The starting design was an antibody Fv modelled against a cytoplasmic protein from Didymodactylos carnosus, possibly a single domain of it.

Target: MNGLHPKKKIFLLYYSMAVKWTLQTLIAAHSHCQKNKVEILQSTLCGCIQCLAQFEPGEIFDWSDDQETAMCPLCDGSNSVIGNASHYPVENVEFLQMMKDKWFDQQYQ

Starting Fv: VH: EVQLQQSGAELVKAGASVKLSCPASGLTSTENFAHWVKQRPEQGLEWIGRIYPGNGNTKFDPKFQGKATITADTSSNTAYLQLSSLTSEDTAVYYCARGVNVDELYWGQGTTLTVSS VL: DIQMTQSSSSFSVSLGDRVTITCKATEDPIIYLAWYQQKPGSAPRLLISGASTLQTGVPSRFSGSGSGKDYTLSITSLQTEDVATYYCQQYNGHSRTFGGGTKLEIK

Computed backbone of the complex, before any changes:
Amino acid sequence: MNGLHPKKKIFLLYYSMAVKWTLQTLIAAHSHCQKNKVEILQSTLCGCIQCLAQFEPGEIFDWSDDQETAMCPLCDGSNSVIGNASHYPVENVEFLQMMKDKWFDQQYQ
Amino acid sequence: EVQLQQSGAELVKAGASVKLSCPASGLTSTENFAHWVKQRPEQGLEWIGRIYPGNGNTKFDPKFQGKATITADTSSNTAYLQLSSLTSEDTAVYYCARGVNVDELYWGQGTTLTVSS
Amino acid sequence: DIQMTQSSSSFSVSLGDRVTITCKATEDPIIYLAWYQQKPGSAPRLLISGASTLQTGVPSRFSGSGSGKDYTLSITSLQTEDVATYYCQQYNGHSRTFGGGTKLEIK
């Protein structure tokens, strides 16, 4: 397990919870957090990898990148919203937490 | 087994304020939205607003801005609706509903508020 | 905000009828539209979400359809337990708005 920042926390998280998703999976899932309007509108549930909230697509009001990227309705995060039409397990808070740990630092909530 | 046990009926004078409560059990206190819905006698449903208890984020229907305040206490898993400057138009049943999305909302039994002159 | 209009406030119906209730939006809710059933003294019960997705435990005689600004709830072969008030609700954006409701009454 090779996290960047914070490397020690990512390592301990994987060992304490058993490894559930590979680094390759977390990298692939991240590409679904931008330019995702079509996929979001095909989804029934979204998750935010910045604040860990789960919500339905209808909660989304603001879009960035010329109305193509969803913004989180709860924390205003850009590039942080992923819908379940991506086939990633957005309903699983542990998945969202591992995405947060990979892509955001610990000082962010 | 999710349970929402809304507070009991209220009789309050016009001009006063009231705070209605919706304690919940069987669901997480921070990850489930709390919605409030108004229904006047013999009339339809009106969405008032909702809170995300995890960070206190709220949204309101414009008709209720300035009238309604929604708060949550995560330690008691309770959502609150406060209504100010009560008038006869506020006489209604108030429902709370808790959940992540429309498909998984759990509804309380409703609280009857009667505003007297 | 998107406003919802149900043109009929009540219908007189007979058992076994096909009943159609319509709901019009002022702006396209992009299929984020629900149908609720409410009986006197009870909280609303969700029947359909996403314009057409039937909820678990709801009889298959209920169906939803529509797109854009026009949405329909259909009940085939009306049963006694279907006597209730029906509301549409849009849930797209900053607010959630209900239609005015349509009450079904047996002739």

Residues are numbered sequentially along each chain, without an antibody numbering scheme. All structures and binding changes here came from computation, and none was measured.

The Fv sat over a short target segment containing E56, P57, G58 and E59. Light R96 formed salt bridges with E56 and E59, while heavy R50 and K59 also paired with E59. Heavy N101 and light Y91 lay against E56, and the backbone of heavy V102 hydrogen bonded to it.

On one side, heavy F33, Y52, N55 and N57 gathered around the target's L74. On the other, light Y32 covered the target's L41, P57 and G58, light G93 made a backbone hydrogen bond with G58, and light H94 rested on F61. Each variant was built on the baseline, the best design up to that point, and compared with it.

## Variant 1: heavy R50L

Heavy R50L was strongly disfavored by the calculation. The arginine in CDR-H2 had formed a salt bridge with the target's E59, and with leucine there the model found no reliable binding mode. A shorter, nonpolar side chain cannot compensate a carboxylate, which probably explains the loss.

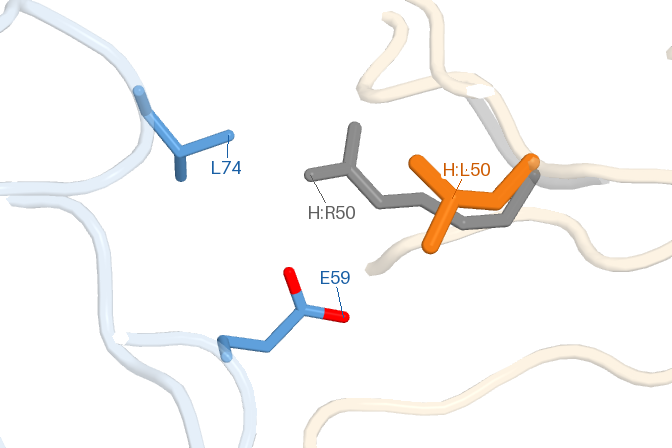
Heavy R50L laid onto the baseline pose near target E59 and L74, with the old side chain gray, the new one orange and target residues blue. Throughout, dashed lines are the polar contacts of just the one model drawn; the description keeps to bonds found in a majority of the models.

## Variant 2: light R96H

Light R96H was predicted to weaken binding. In CDR-L3, arginine had paired with both E56 and E59 of the target, whereas histidine only hydrogen bonded to E59. Being shorter and mostly neutral, it seemed a poor replacement between acidic side chains.

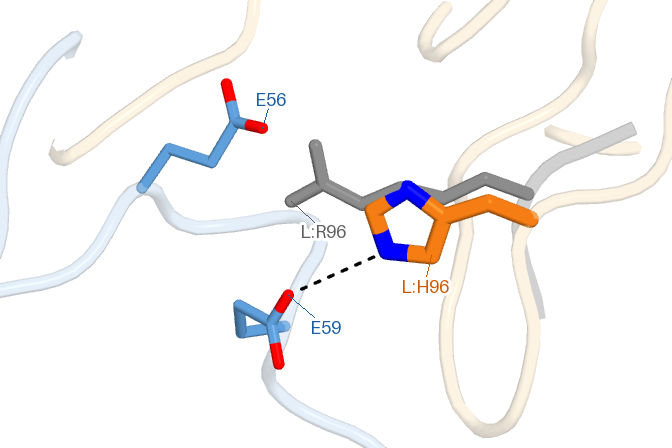
Light R96H with target E56 and E59.

## Variant 3: heavy N101T, D103S, E104R and light G93P

With heavy N101T, D103S and E104R plus light G93P, predicted affinity decreased sharply, and the complex could not be placed with confidence. Heavy N101 had lain against the target's E56, while heavy D103 and E104 had no consistent partner. Proline restricts the backbone and could have disturbed the bond from light 93 to the target's G58, but no substitution can be singled out.

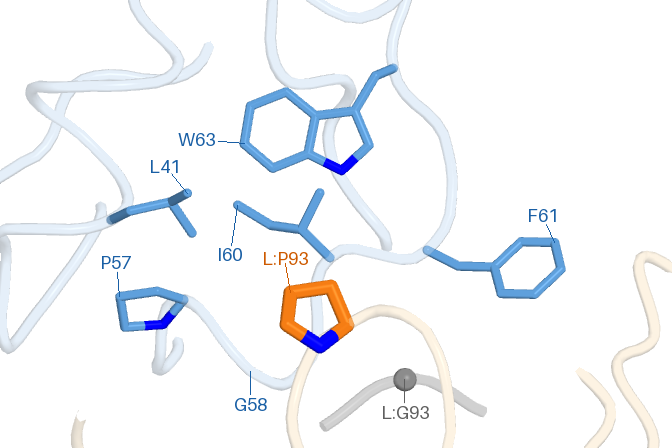
Light G93P among target L41, P57, G58, I60, F61 and W63.

## Variant 4: heavy N55E

Heavy N55E scored far below the baseline. This CDR-H2 asparagine had hydrogen bonded to the backbone of the target's L74, and the variant had no dependable pose. Glutamate lacks the amide's hydrogen bond donor and adds negative charge near an acidic site, either of which may have mattered.

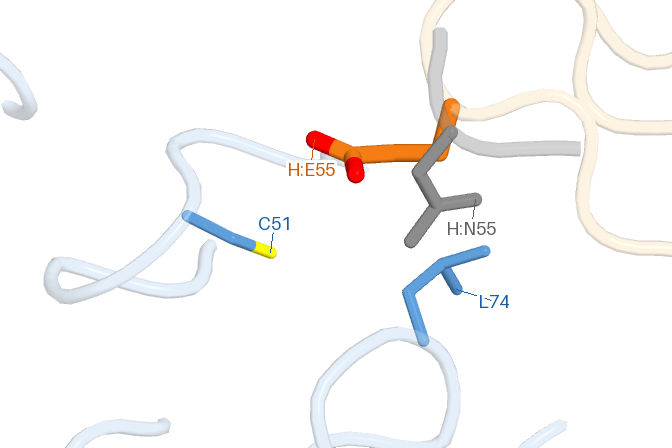
Heavy N55E beside target C51 and L74.

## Variant 5: heavy V100L and light Y91R, G93L, R96K

Combining heavy V100L with light Y91R, G93L and R96K was expected to reduce affinity. The Fv settled into a different pose. Heavy L100 met the target's L41, light R91 paired with E59 where tyrosine had lain against E56, and light L93 touched L45 in place of the backbone bond to G58. Light K96 kept the salt bridges to E56 and E59, so preserving that pairing was not enough to offset the other changes.

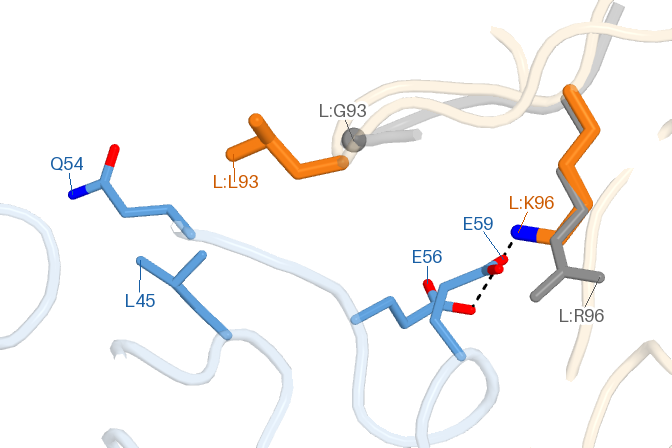
Light G93L and R96K with target L45, Q54, E56 and E59, the old binder laid onto the new pose.

## Variant 6: light G93Y

Light G93Y was predicted to weaken binding greatly. Glycine had bonded backbone to backbone with the target's G58, and tyrosine left the docking uncertain. A large ring may have been hard to accommodate at such a close approach, at least with these neighbors in CDR-L3.

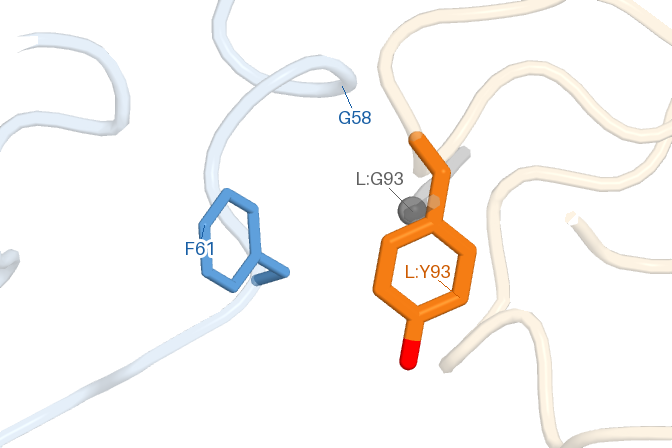
Light G93Y near target G58 and F61.

## Variant 7: heavy F33K, N57Y, V100Y and light R96K

Heavy F33K, N57Y and V100Y together with light R96K scored far below the baseline, with no convincing complex. Heavy F33 in CDR-H1 had packed against the target's F55, E59 and L74, so lysine put a charge into a largely hydrophobic contact. The tyrosines added bulk where heavy N57 had met L74 and heavy V100 had skimmed the surface, and light K96 altered the partner of E56 and E59. Any of these could have contributed.

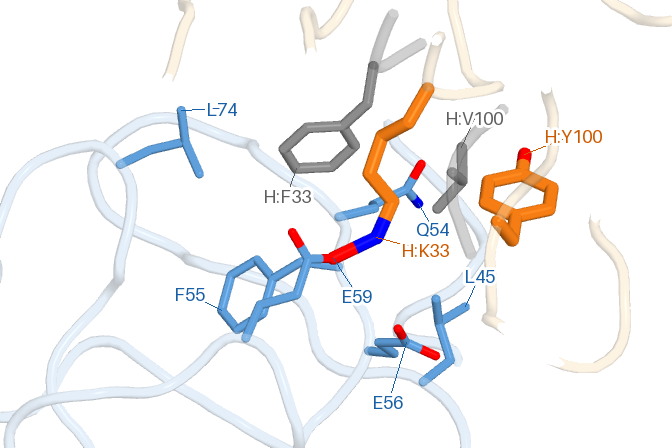
Heavy F33K and V100Y with target L45, Q54, F55, E56, E59 and L74.

## Variant 8: heavy R50G

For heavy R50G, predicted affinity fell steeply. Removing the side chain took away its salt bridge to the target's E59, and no trustworthy pose emerged. Since glycine fared as poorly as leucine, the trouble was more likely the missing arginine than a clash from its replacement.

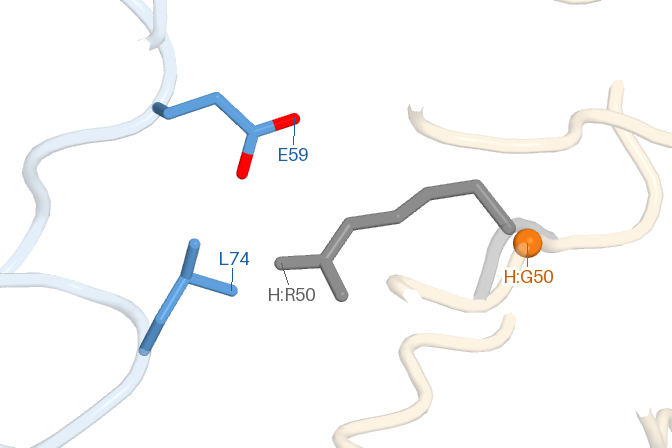
Heavy R50G laid onto the baseline pose near target E59 and L74.

## Variant 9: light Y32F

Light Y32F was favored by the calculation and became the baseline. The CDR-L1 ring covered the target's L41, P57 and G58 both before and after, so the contacts alone did not explain the gain. Plausibly, dropping the hydroxyl spared the cost of burying a polar group against a nonpolar patch.

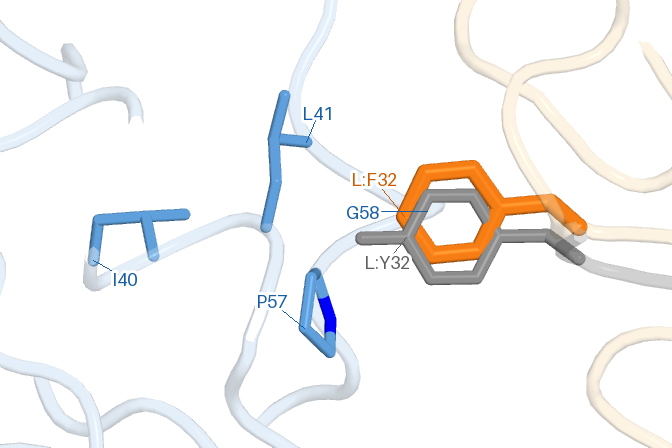
Light Y32F against target I40, L41, P57 and G58.

## Variant 10: heavy R50K

Heavy R50K was expected to reduce affinity substantially. Although lysine kept the positive charge, the model no longer found a well-defined complex. Alongside the leucine and glycine results, this suggested that pairing with the target's E59 depended on arginine's reach and its flat, hydrogen-bonding guanidinium group.

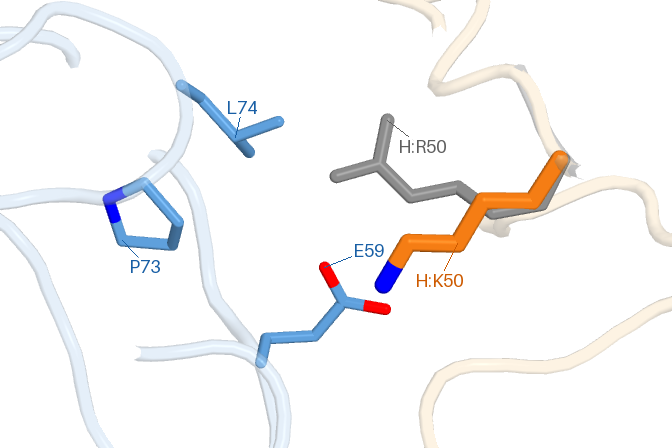
Heavy R50K laid onto the baseline pose near target E59, P73 and L74.

## Variant 11: heavy V100I

Heavy V100I scored above the baseline and was carried forward with light Y32F. Like valine, this CDR-H3 isoleucine only grazed the target's L45, Q54, F55 and E56. Elsewhere, heavy N57 picked up a hydrogen bond to the backbone of L74, and heavy K59 regained one to the backbone of E59. The slightly larger branched side chain may have helped indirectly by adjusting how the heavy chain sat.

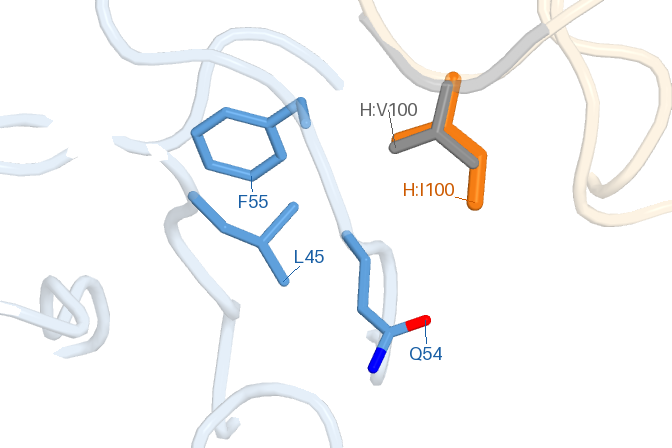
Heavy V100I near target L45, Q54 and F55.

## Variant 12: heavy F33I, Y52L, N55Y, N101D

The set of heavy F33I, Y52L, N55Y and N101D was heavily disfavored by the calculation, and its placement was unreliable. It removed the rings of heavy F33 and Y52 from around the target's L74, replaced the asparagine bonded to that residue's backbone, and put an acid beside the target's E56. Lost packing and charge repulsion were both plausible causes, but they could not be separated.

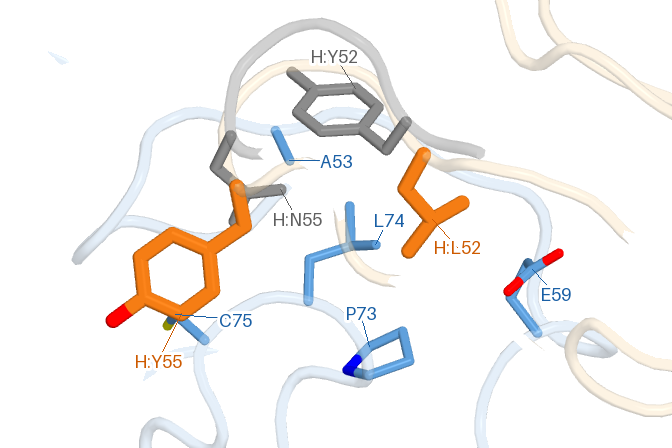
Heavy N55Y and Y52L laid onto the baseline pose with target A53, E59, P73, L74 and C75.

## Variant 13: light G93N

Light G93N brought a large decrease in predicted affinity. Where glycine had bonded to the backbone of the target's G58, asparagine gave no settled binding mode. Even a modest side chain was apparently difficult to fit with the surrounding residues unchanged.

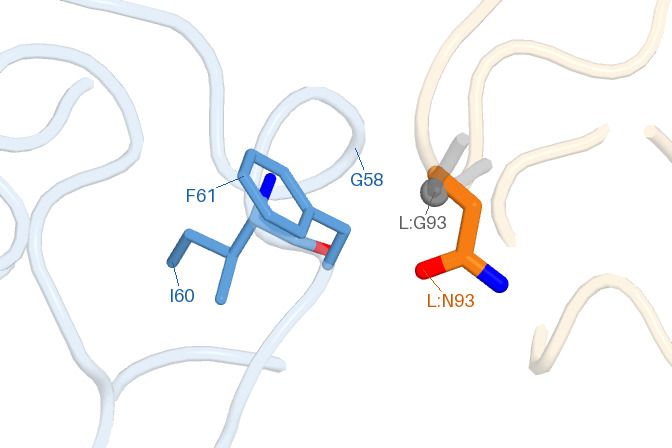
Light G93N beside target G58, I60 and F61.

## Variant 14: light R96Y

Light R96Y was predicted to weaken binding considerably. Tyrosine hydrogen bonded to the target's E56 and E59 and lay against E59, but arginine's salt bridges were gone. As with histidine, neutral hydrogen bonding appeared to be no substitute for positive charge here.

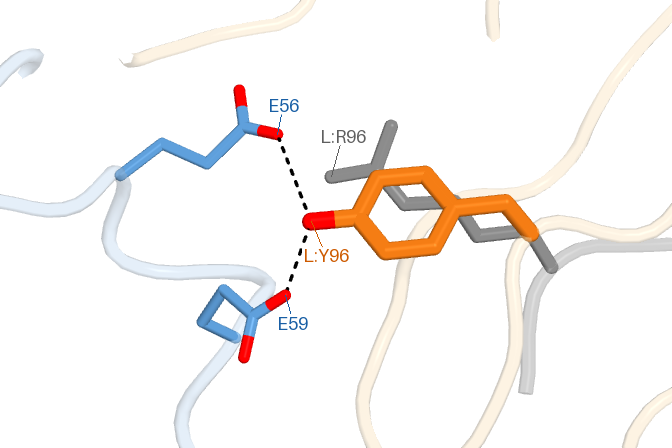
Light R96Y with target E56 and E59.

## Variant 15: light N92F

Light N92F scored below the baseline. Asparagine had only brushed the target's G58, while phenylalanine reached L41. That looked like a sensible hydrophobic pairing, and the contacts did not reveal why it lost.

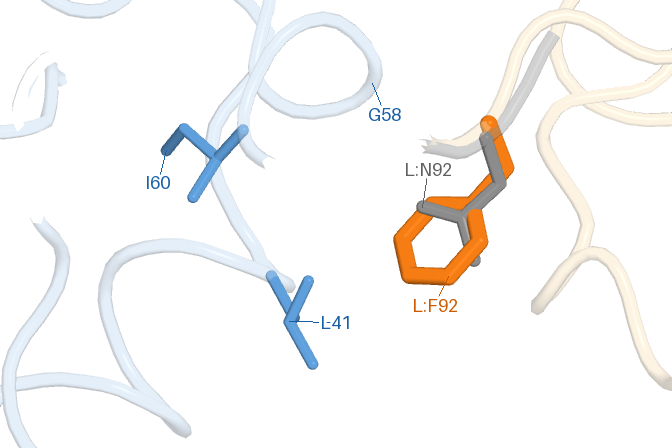
Light N92F near target L41, G58 and I60.

## Variant 16: heavy N101V and light Y91H, N92F, G93N

Heavy N101V with light Y91H, N92F and G93N was expected to enhance affinity, and all four entered the baseline. Heavy V101 still lay against the target's E56, while light H91 hydrogen bonded to it where tyrosine had only packed. Light F92 met L41, light N93 kept the backbone bond to G58, and light H94 gained one to G58 as well. Heavy I100 now rested on Q54. In exchange, heavy N57 lost its hydrogen bond to L74, and heavy K59 lost its hydrogen bond and salt bridge to E59.

Light N92F and G93N had each been disfavored alone on this same baseline, so their effects depended on context. The neighboring substitutions may have reshaped CDR-L3 together, but none can take individual credit.

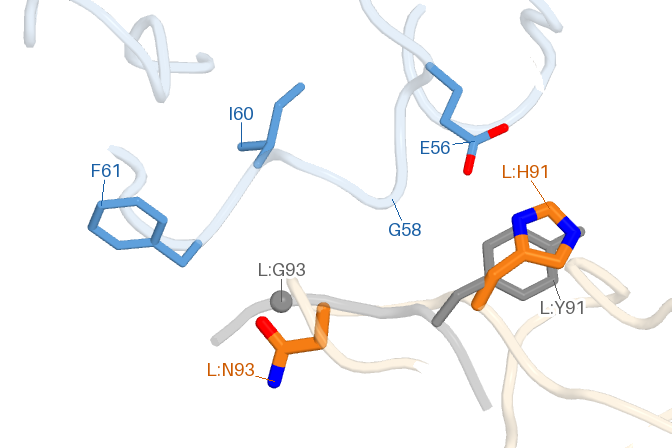
Light G93N and Y91H with target E56, G58, I60 and F61.

## Variant 17: heavy I100G

With heavy I100G, predicted affinity decreased greatly. Isoleucine had rested on the target's Q54, and without it the model could not dock the Fv reliably. Given the earlier gain from valine to isoleucine, a branched side chain here may have both filled space and steadied CDR-H3.

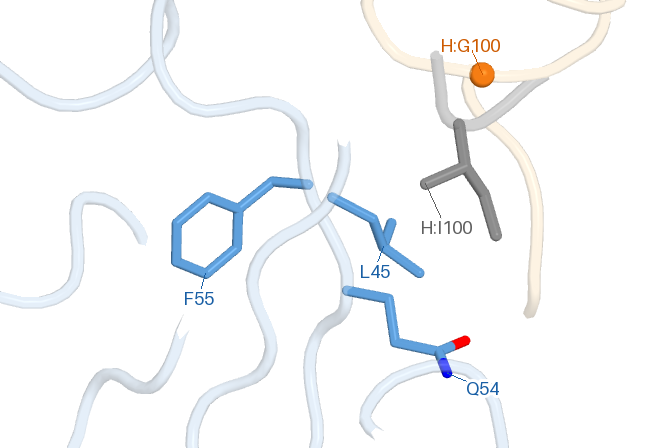
Heavy I100G laid onto the baseline pose near target L45, Q54 and F55.

## The resulting design and the target's preferences

The best design overall was variant 16, carrying heavy V100I and N101V and light Y32F, Y91H, N92F and G93N. It scored far above the start, and its interface was predicted with confidence.

Final Fv: VH: EVQLQQSGAELVKAGASVKLSCPASGLTSTENFAHWVKQRPEQGLEWIGRIYPGNGNTKFDPKFQGKATITADTSSNTAYLQLSSLTSEDTAVYYCARGIVVDELYWGQGTTLTVSS VL: DIQMTQSSSSFSVSLGDRVTITCKATEDPIIFLAWYQQKPGSAPRLLISGASTLQTGVPSRFSGSGSGKDYTLSITSLQTEDVATYYCQQHFNHSRTFGGGTKLEIK

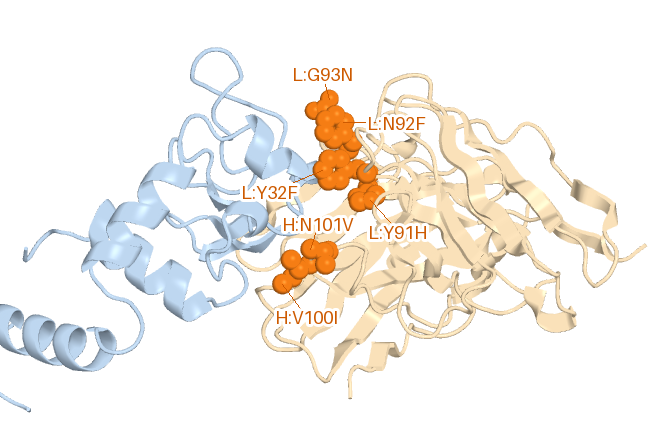
The final complex, with the target pale blue, the binder pale orange and side chains that differ from the start as orange spheres.

Above all, the predictions favored positive charge of the right shape against the target's E56 and E59. That meant arginine at heavy 50, where even lysine was strongly disfavored, and arginine over histidine or tyrosine at light 96. The salt bridge from heavy K59 appeared more expendable.

Around that center, they favored nonpolar side chains: phenylalanine at light 32 over the target's L41 and P57, and isoleucine at heavy 100 near Q54. Heavy F33, Y52 and N55 stayed around L74, although only the asparagine was tested alone. In CDR-L3, the preferred arrangement kept backbone bonding to the target's G58, with light H91, F92 and N93 arriving as a group alongside heavy V101.

The calculations argued against replacing either arginine, putting glutamate at heavy 55, reducing heavy 100 to glycine, or enlarging light 93 on its own.